Researcher: The target is a Bacteroidota thioesterase: MKNAFRHDIRVRYEETDAMGMVYYGNYARYLEVVRAEMIRAEGLSYVLMEEQGVLMPVLRMNVTYRGIAVYDDLIQAKSVVLGGIGKTITYKTELFVKDRLINESEVELIFLDRARRRPVACPAVFVTALEKFCVF

The starting design is an 82-residue minibinder: DDDDDDLLKFLFDYLLDEVFHELDEIVLRNGRRDPREIDVEIRIGFDSDGNIVSVVVILSFRTDGGTYYAEALVYLLLDDDD

Modelled complex:
């Protein structure tokens, strides 16, 4: 992926099942880590967005499981933003272990104004920070 | 009002954990095959005053054998405190 944000995650024992493989539900947690680190790399955070009264819940998520990871594997994430950033944002993330694709996902989140309880456009400072990862 | 703030926090913080709990139950009921693909859609319902009155989660998954499972979870809010 061109212009992808990259982040590494070491698989911890608690993330694996009795067979030593990552529980399938924990991949969503890795995807959330990658999203959080993408915005943190730009000097921002979800906490700062929440302090501005904007929440960012998941609206849609599709995950395809193509391989496994085991305890102590290094998961190498590559993530981009699909299209523009408006009232929603869509992340495409690929997870690799030793150059083998193990997981693909698309996650769409909506921006909600907490006080008005309605969709809102992503605050401009966050749009500016994340535009470098957008692919059309 | 305070209940609507709690629902937004639930949507932000906890709903995906609940989705995966339900997916685990479906997996257990259907032969314990881990998903090859999952799809989750969350639909938020608003009344004419802008209050959140429902959350509908449509979840589905497919196994390597091509078997498809789908379920809807519905959360309704009734604001009787006003």
């Amino acid at each position: 992926m061109k212009n992808a944000f990259r982040h590494d995650i070491r698989v911890r024992y608690e993330e694996t099942d009795a067979m030593g493989m990552v529980y399938y539900g924990n991949y969503a947690r890795y995807l959330e880590v990658v999203r959080a680190e993408m915005i943190r790399a730009e000097g921002l955070s979800y906490v700062l967005m929440e302090e501005q009264g904007v929440l960012m819940p998941v609206l849609r998520m599709n995950v395809t499981y193509r391989g496994i990871a085991v305890y102590d594997d290094l998961i190498q994430a590559k993530s981009v933003v699909l299209g523009g950033i408006g009232k929603t944002i869509t992340y495409k993330t690929e997870l690799f272990v030793k150059d083998r694709l193990i997981n693909e996902s698309e996650v769409e989140l909506i921006f909600l104004d907490r006080a008005r309880r309605r969709p809102v456009a992503c605050p401009a400072v966050f749009v500016t920070a994340l535009e470098k990862f957008c692919v059309f | 009002d305070d209940d609507d703030d709690d629902l937004l926090k639930f949507l932000f913080d906890y709903l995906l954990d609940e989705v995966f709990h339900e997916l685990d139950e479906i997996v257990l009921r259907n032969g314990r095959r881990d998903p090859r693909e999952i799809d989750v859609e969350i639909r938020i319902g608003f009344d004419s005053d802008g209050n959140i009155v429902s959350v509908v989660v449509i979840l589905s998954f497919r196994t390597d054998g091509g078997t498809y499972y789908a379920e809807a979870l519905v959360y309704l809010l009734l604001d009787d405190d006003d």

How does it sit?

Modeller: Binder residues Arg36, Ile38, Val40 and Ile42 form a strand that pairs, backbone to backbone, with target Tyr65, Val63, Met61 and Leu59. The binder's first helix sets Phe20 and Asp24 against target Tyr24, and Asp5 and Leu8 against target Arg117. All structures and outcomes here are computed predictions, not measurements.

Researcher: What happens on mutating the binder's phenylalanine 20 to valine and glycine 50 to glutamine?

Modeller: The variant ranks far worse. Phe20 rests against target Tyr24, Gly25, Ala28 and Met61, whereas valine only grazes Tyr23. Losing the ring probably outweighs Gln50's closer contact with target Arg118.

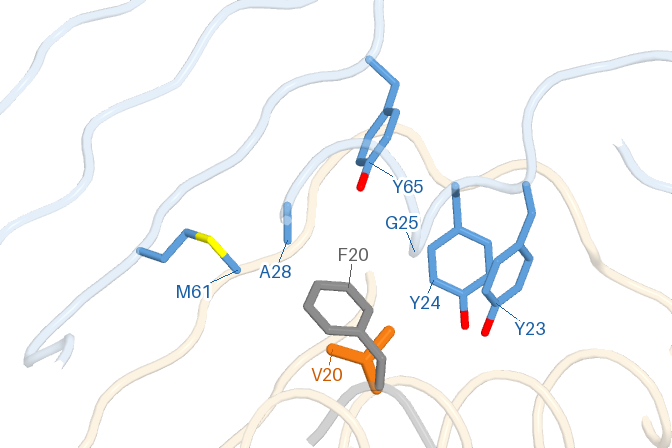
Phenylalanine 20 (gray) to valine (orange), with target residues including Tyr24 and Met61 in blue. Throughout, dashed lines are the polar contacts of just the one model drawn; the description keeps to bonds found in a majority of the models.

Researcher: And leucine 16 to valine with aspartate 24 to glutamate?

Modeller: Binding is far less likely, by the model. Val16 loses leucine's light touch on target Val58 and Met61. The longer Glu24 still hydrogen-bonds to target Tyr23 and Tyr24 but stops packing against Tyr23. Either loss could matter.

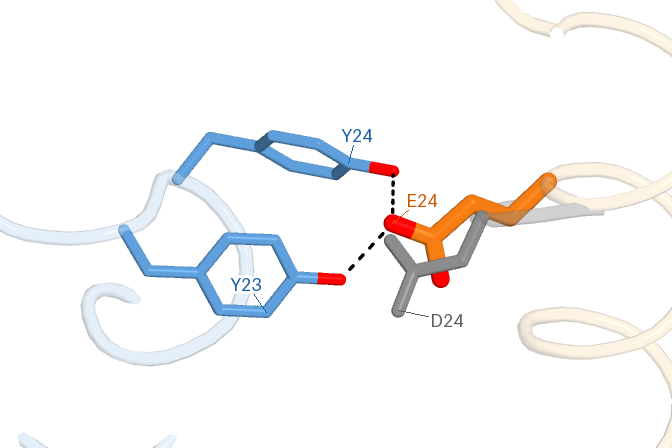
Aspartate 24 to glutamate, beside target Tyr23 and Tyr24.

Researcher: What about leucine 8 to methionine and glutamate 41 to aspartate?

Modeller: That ranks much worse. The binder shifts, Met8 gives up leucine's contact with target Arg117, and position 41 brushes target Met61 and Asn62 instead of Leu59 and Arg60.

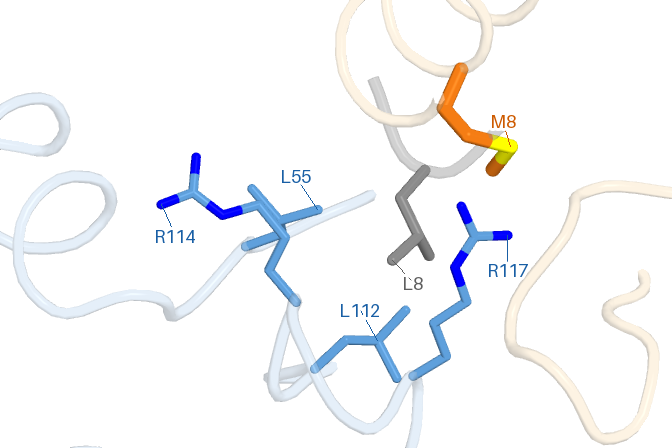
Leucine 8 to methionine, with target Leu112, Arg114 and Arg117.

Researcher: Leucine 8 to histidine, plus arginine 36 to alanine?

Modeller: It ranks far below the start. His8 still meets target Arg117, and Ala36 keeps the backbone bond to target Tyr65 while adding contact with Tyr24. The cost may be indirect, since binder Phe20 leaves that same Tyr24.

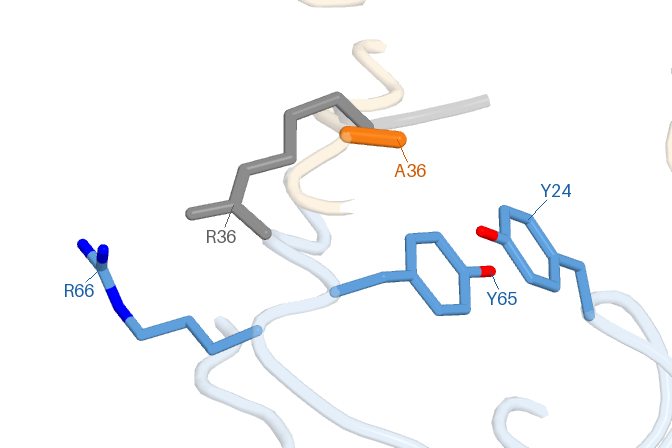
Arginine 36 to alanine, with target Tyr24, Tyr65 and Arg66.

Researcher: How do phenylalanine 20 to histidine and proline 35 to arginine fare?

Modeller: Far worse, with no reliable placement. Both original residues lie against target Tyr24, which may favor them over a more polar ring and a flexible, charged chain.

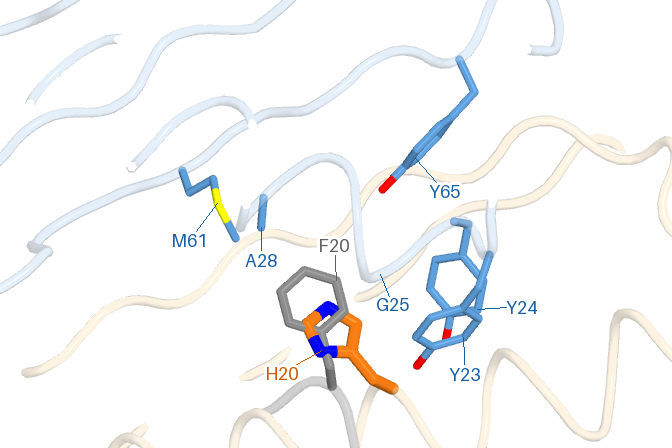
Phenylalanine 20 to histidine, overlaid on the earlier pose near target Tyr24 and Met61.

Researcher: Leucine 8 to threonine with proline 35 to lysine?

Modeller: The model finds this much less likely to bind. The pose moves, and neither new residue holds a steady contact, whereas Leu8 meets target Arg117 and Pro35 meets target Tyr24 and Tyr65.

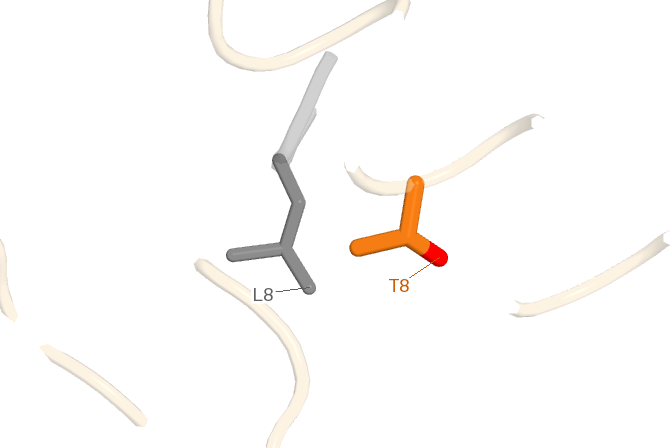
Leucine 8 to threonine, with the old binder superposed on the new pose.

Researcher: Aspartate 1 to tyrosine and isoleucine 38 to asparagine?

Modeller: This ranks far worse, and its pose is uncertain. Asp1 has no stable contact, while Ile38 nestles against target Val63 and Tyr65, so a polar amide on that hydrophobic patch is the likelier cause.

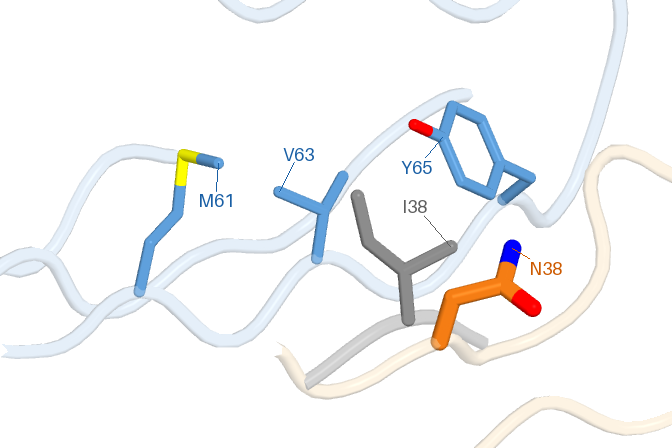
Isoleucine 38 to asparagine, overlaid on the earlier pose by target Met61, Val63 and Tyr65.

Researcher: What of phenylalanine 12 to isoleucine with aspartate 39 to asparagine?

Modeller: The ranking drops sharply. Position 12 still skims target Pro57, while Asn39 loses aspartate's hydrogen bond to target Asn62. Binder Leu8 and Phe20 also lose packing, though neither mutation is clearly responsible.

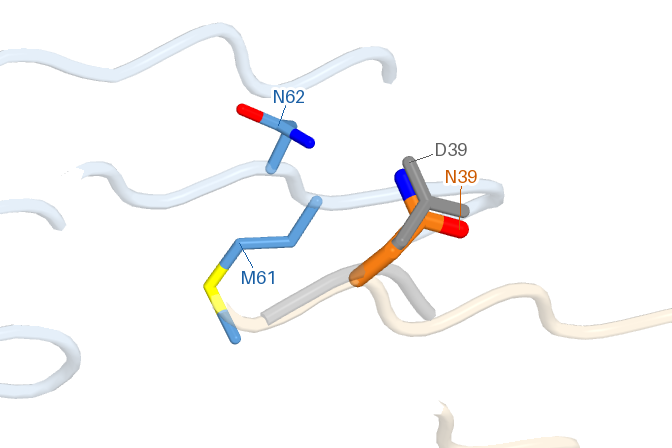
Aspartate 39 to asparagine, beside target Met61 and Asn62.

Researcher: Phenylalanine 20 to lysine and isoleucine 42 to tryptophan?

Modeller: Predicted binding is far less likely. Trp42 keeps its hold on target Leu59 and adds Val58, but Lys20 merely grazes target Gly25. A charged chain seems a poor substitute for the ring's broad nonpolar surface.

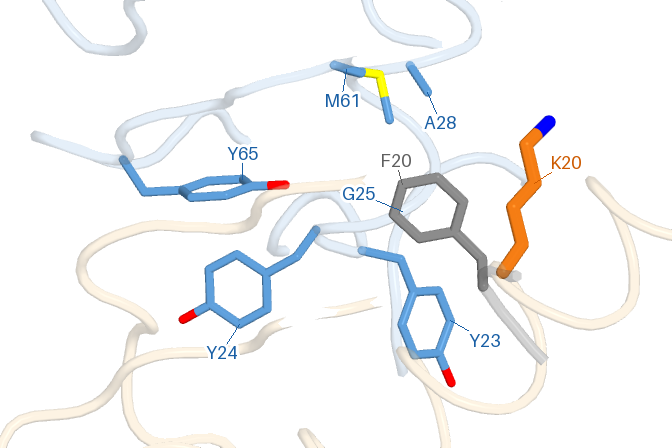
Phenylalanine 20 to lysine, with target Tyr24, Gly25, Ala28 and Met61.

Researcher: Aspartate 1 to glycine together with glutamate 37 to glycine?

Modeller: That pair ranks much worse. Position 1 stays free, while Gly37 trades glutamate's hydrogen bond with target Asn62 for a backbone bond to Tyr65 as the pose shifts. Glycine's flexibility may let the strand slip.

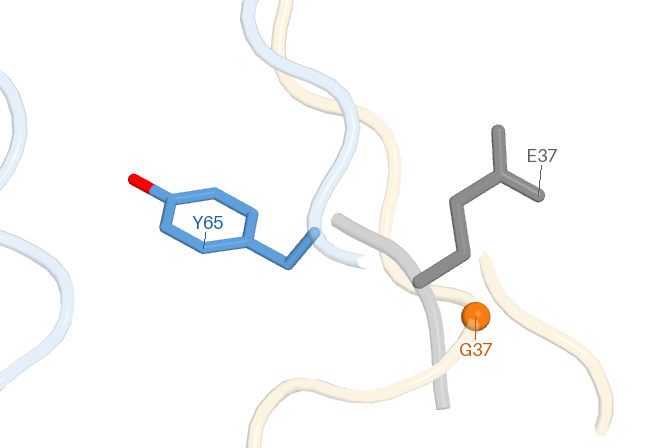
Glutamate 37 to glycine near target Tyr65, with the old binder superposed on the new pose.

Researcher: And aspartate 5 to tyrosine with isoleucine 38 to asparagine?

Modeller: It ranks far worse and cannot be placed with confidence. Tyrosine cannot replace Asp5's salt bridge to target Arg117, and Asn38 again plausibly mismatches the hydrophobic patch.

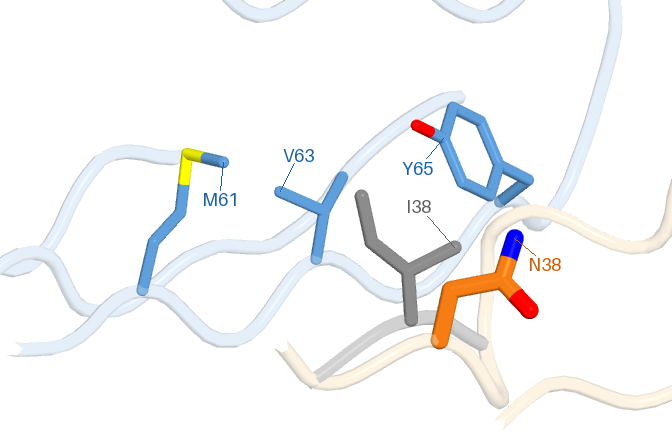
Isoleucine 38 to asparagine, set on the earlier pose beside target Val63 and Tyr65.

Researcher: Leucine 8 to aspartate and leucine 11 to isoleucine?

Modeller: Much less likely to bind, by the model. Asp8 exchanges packing against target Arg117 for a salt bridge with Arg114, and position 11 now brushes target Pro57. Meanwhile, binder Lys9 loses its salt bridge to target Glu50, and Phe20 leaves target Tyr24.

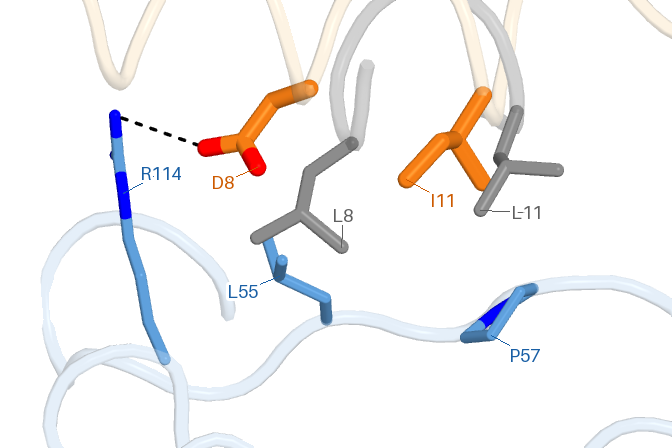
Leucine 8 to aspartate and leucine 11 to isoleucine near target Pro57 and Arg114, with the old binder on the new pose.

Researcher: How about aspartate 5 to phenylalanine with isoleucine 44 to valine?

Modeller: The variant falls far behind. Position 44 has no steady contact either way, so suspicion rests on Phe5, which forfeits the salt bridge to target Arg117 and finds no replacement.

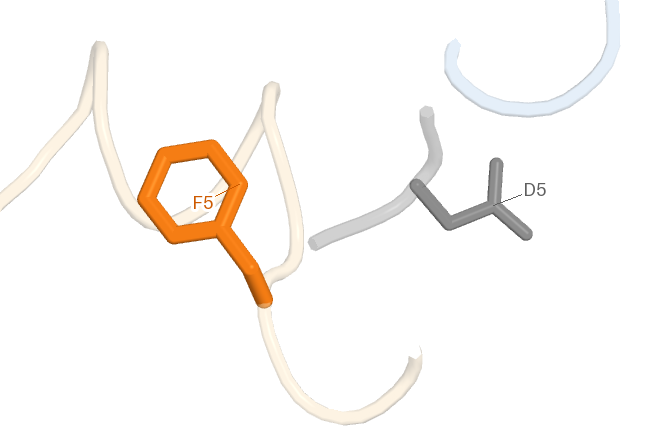
Aspartate 5 to phenylalanine, with the old binder superposed on the new pose.

Researcher: Leucine 8 to methionine, plus isoleucine 38 to tyrosine?

Modeller: It ranks far worse, without a dependable pose. Tyrosine may be too bulky beside target Val63 and Tyr65, but Met8, replacing the leucine against target Arg117, also appears in an earlier poor variant.

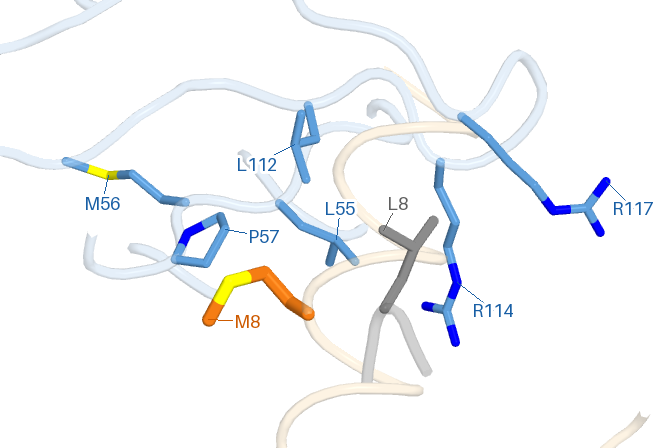
Leucine 8 to methionine, overlaid on the earlier pose near target Leu112, Arg114 and Arg117.

Researcher: Aspartate 39 to asparagine and glutamate 41 to isoleucine?

Modeller: This ranks better, and both mutations enter the working design. The contacts don't explain it: Asn39 loses the hydrogen bond to target Asn62, and Ile41, like glutamate, only skims target Leu59 and Arg60. Isoleucine's preference for strands may steady the pairing.

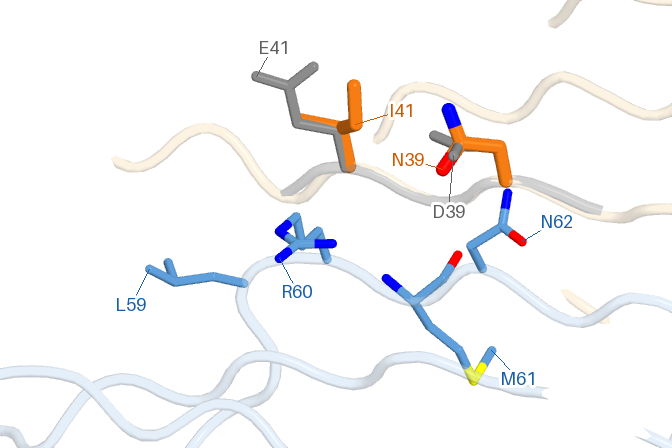
Aspartate 39 to asparagine and glutamate 41 to isoleucine, along target Leu59 through Asn62.

Researcher: On that background, arginine 36 to lysine and glutamate 37 to leucine?

Modeller: It ranks far below the working design, with no trustworthy pose. Lysine could in principle keep the backbone bond to target Tyr65, but leucine's side chain cannot supply glutamate's hydrogen bond to target Asn62, which may matter.

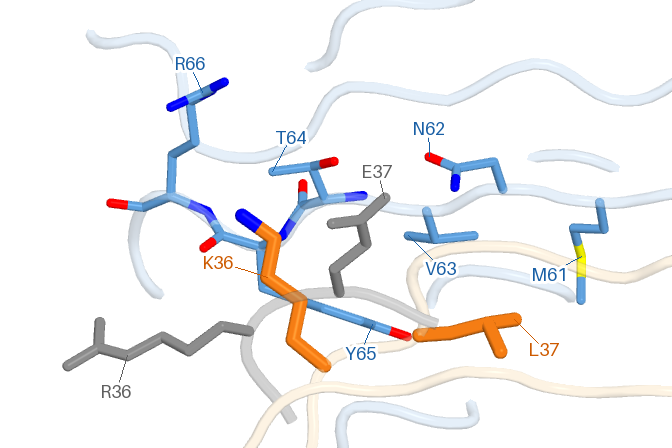
Arginine 36 to lysine and glutamate 37 to leucine, overlaid on the earlier pose along target Met61 through Arg66.

Researcher: Lysine 9 to arginine with isoleucine 38 to tryptophan?

Modeller: The model makes binding far less likely. Arg9 preserves the salt bridge to target Glu50 but loses contact with Leu55. Trp38 still touches target Tyr65 but loses the backbone bond to Val63, suggesting its bulk pries the strands apart.

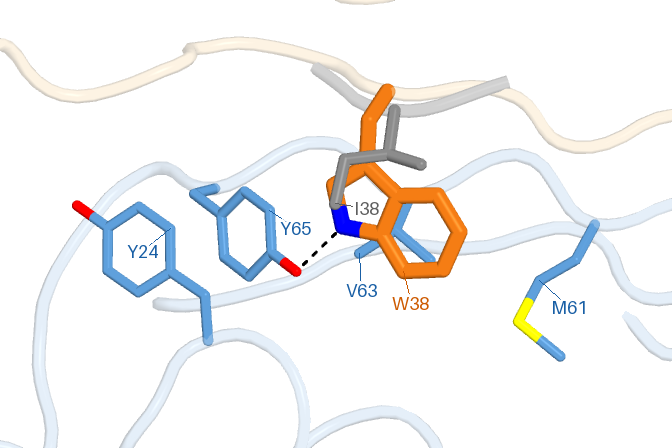
Isoleucine 38 to tryptophan, with target Tyr24, Met61, Val63 and Tyr65.

Researcher: Leucine 23 to isoleucine and valine 40 to isoleucine?

Modeller: The variant ranks better and becomes the working design. Ile23 stays against target Tyr24, Ile40 retains the packing and backbone bond with target Met61, and binder Asp17 gains a salt bridge to target Arg29. The fit may be snugger, though neither mutation can be credited alone.

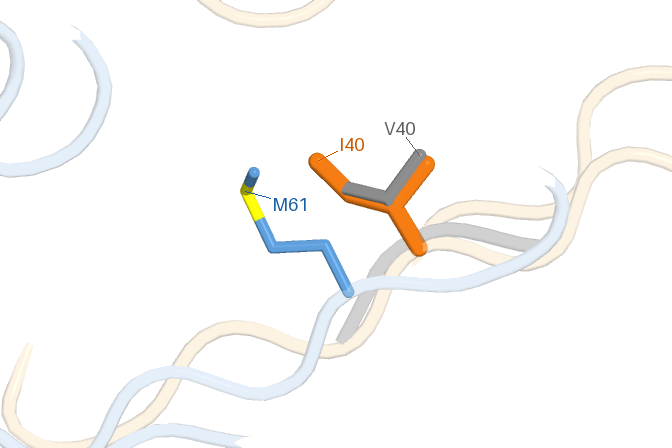
Valine 40 to isoleucine, beside target Met61.

Researcher: Which design is best overall?

Modeller: The one carrying Ile23, Asn39, Ile40 and Ile41, which outranks the start and has a confidently predicted interface: DDDDDDLLKFLFDYLLDEVFHEIDEIVLRNGRRDPREINIIIRIGFDSDGNIVSVVVILSFRTDGGTYYAEALVYLLLDDDD

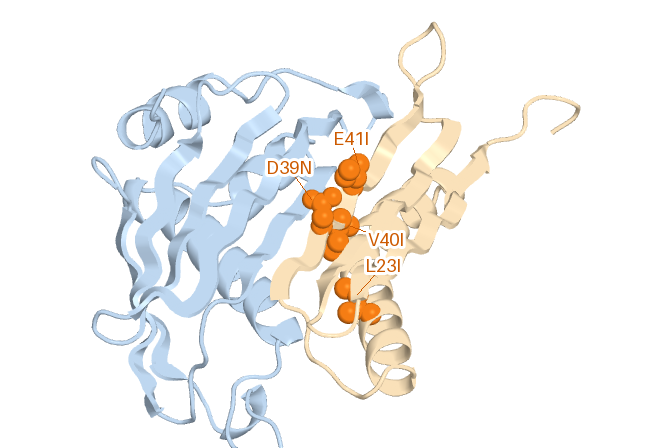
The final complex, with the target pale blue, the binder pale orange and the mutated side chains as orange spheres.

Researcher: So what does this target want from a binder?

Modeller: The predictions favor a strand paired with target Leu59 through Tyr65, with branched hydrophobic side chains at binder positions 38, 40 and 42. Polar Glu37 and Asn39 both hydrogen-bond to target Asn62 in the final model. Around target Tyr24, the favored binder residues are aromatic Phe20, aliphatic Ile23, short, acidic Asp24 and rigid Pro35. Acidic Asp5 and nonpolar Leu8 suit the charged tip and hydrocarbon stem of target Arg117.

The predictions disfavor small or polar replacements for binder Phe20, polar or aromatic ones for Ile38, and giving up Asp5, Leu8, Pro35 or Glu37. Because the mutations come in pairs, each preference is an inference. The predicted gains come from modest substitutions that leave these anchors and the strand pairing intact.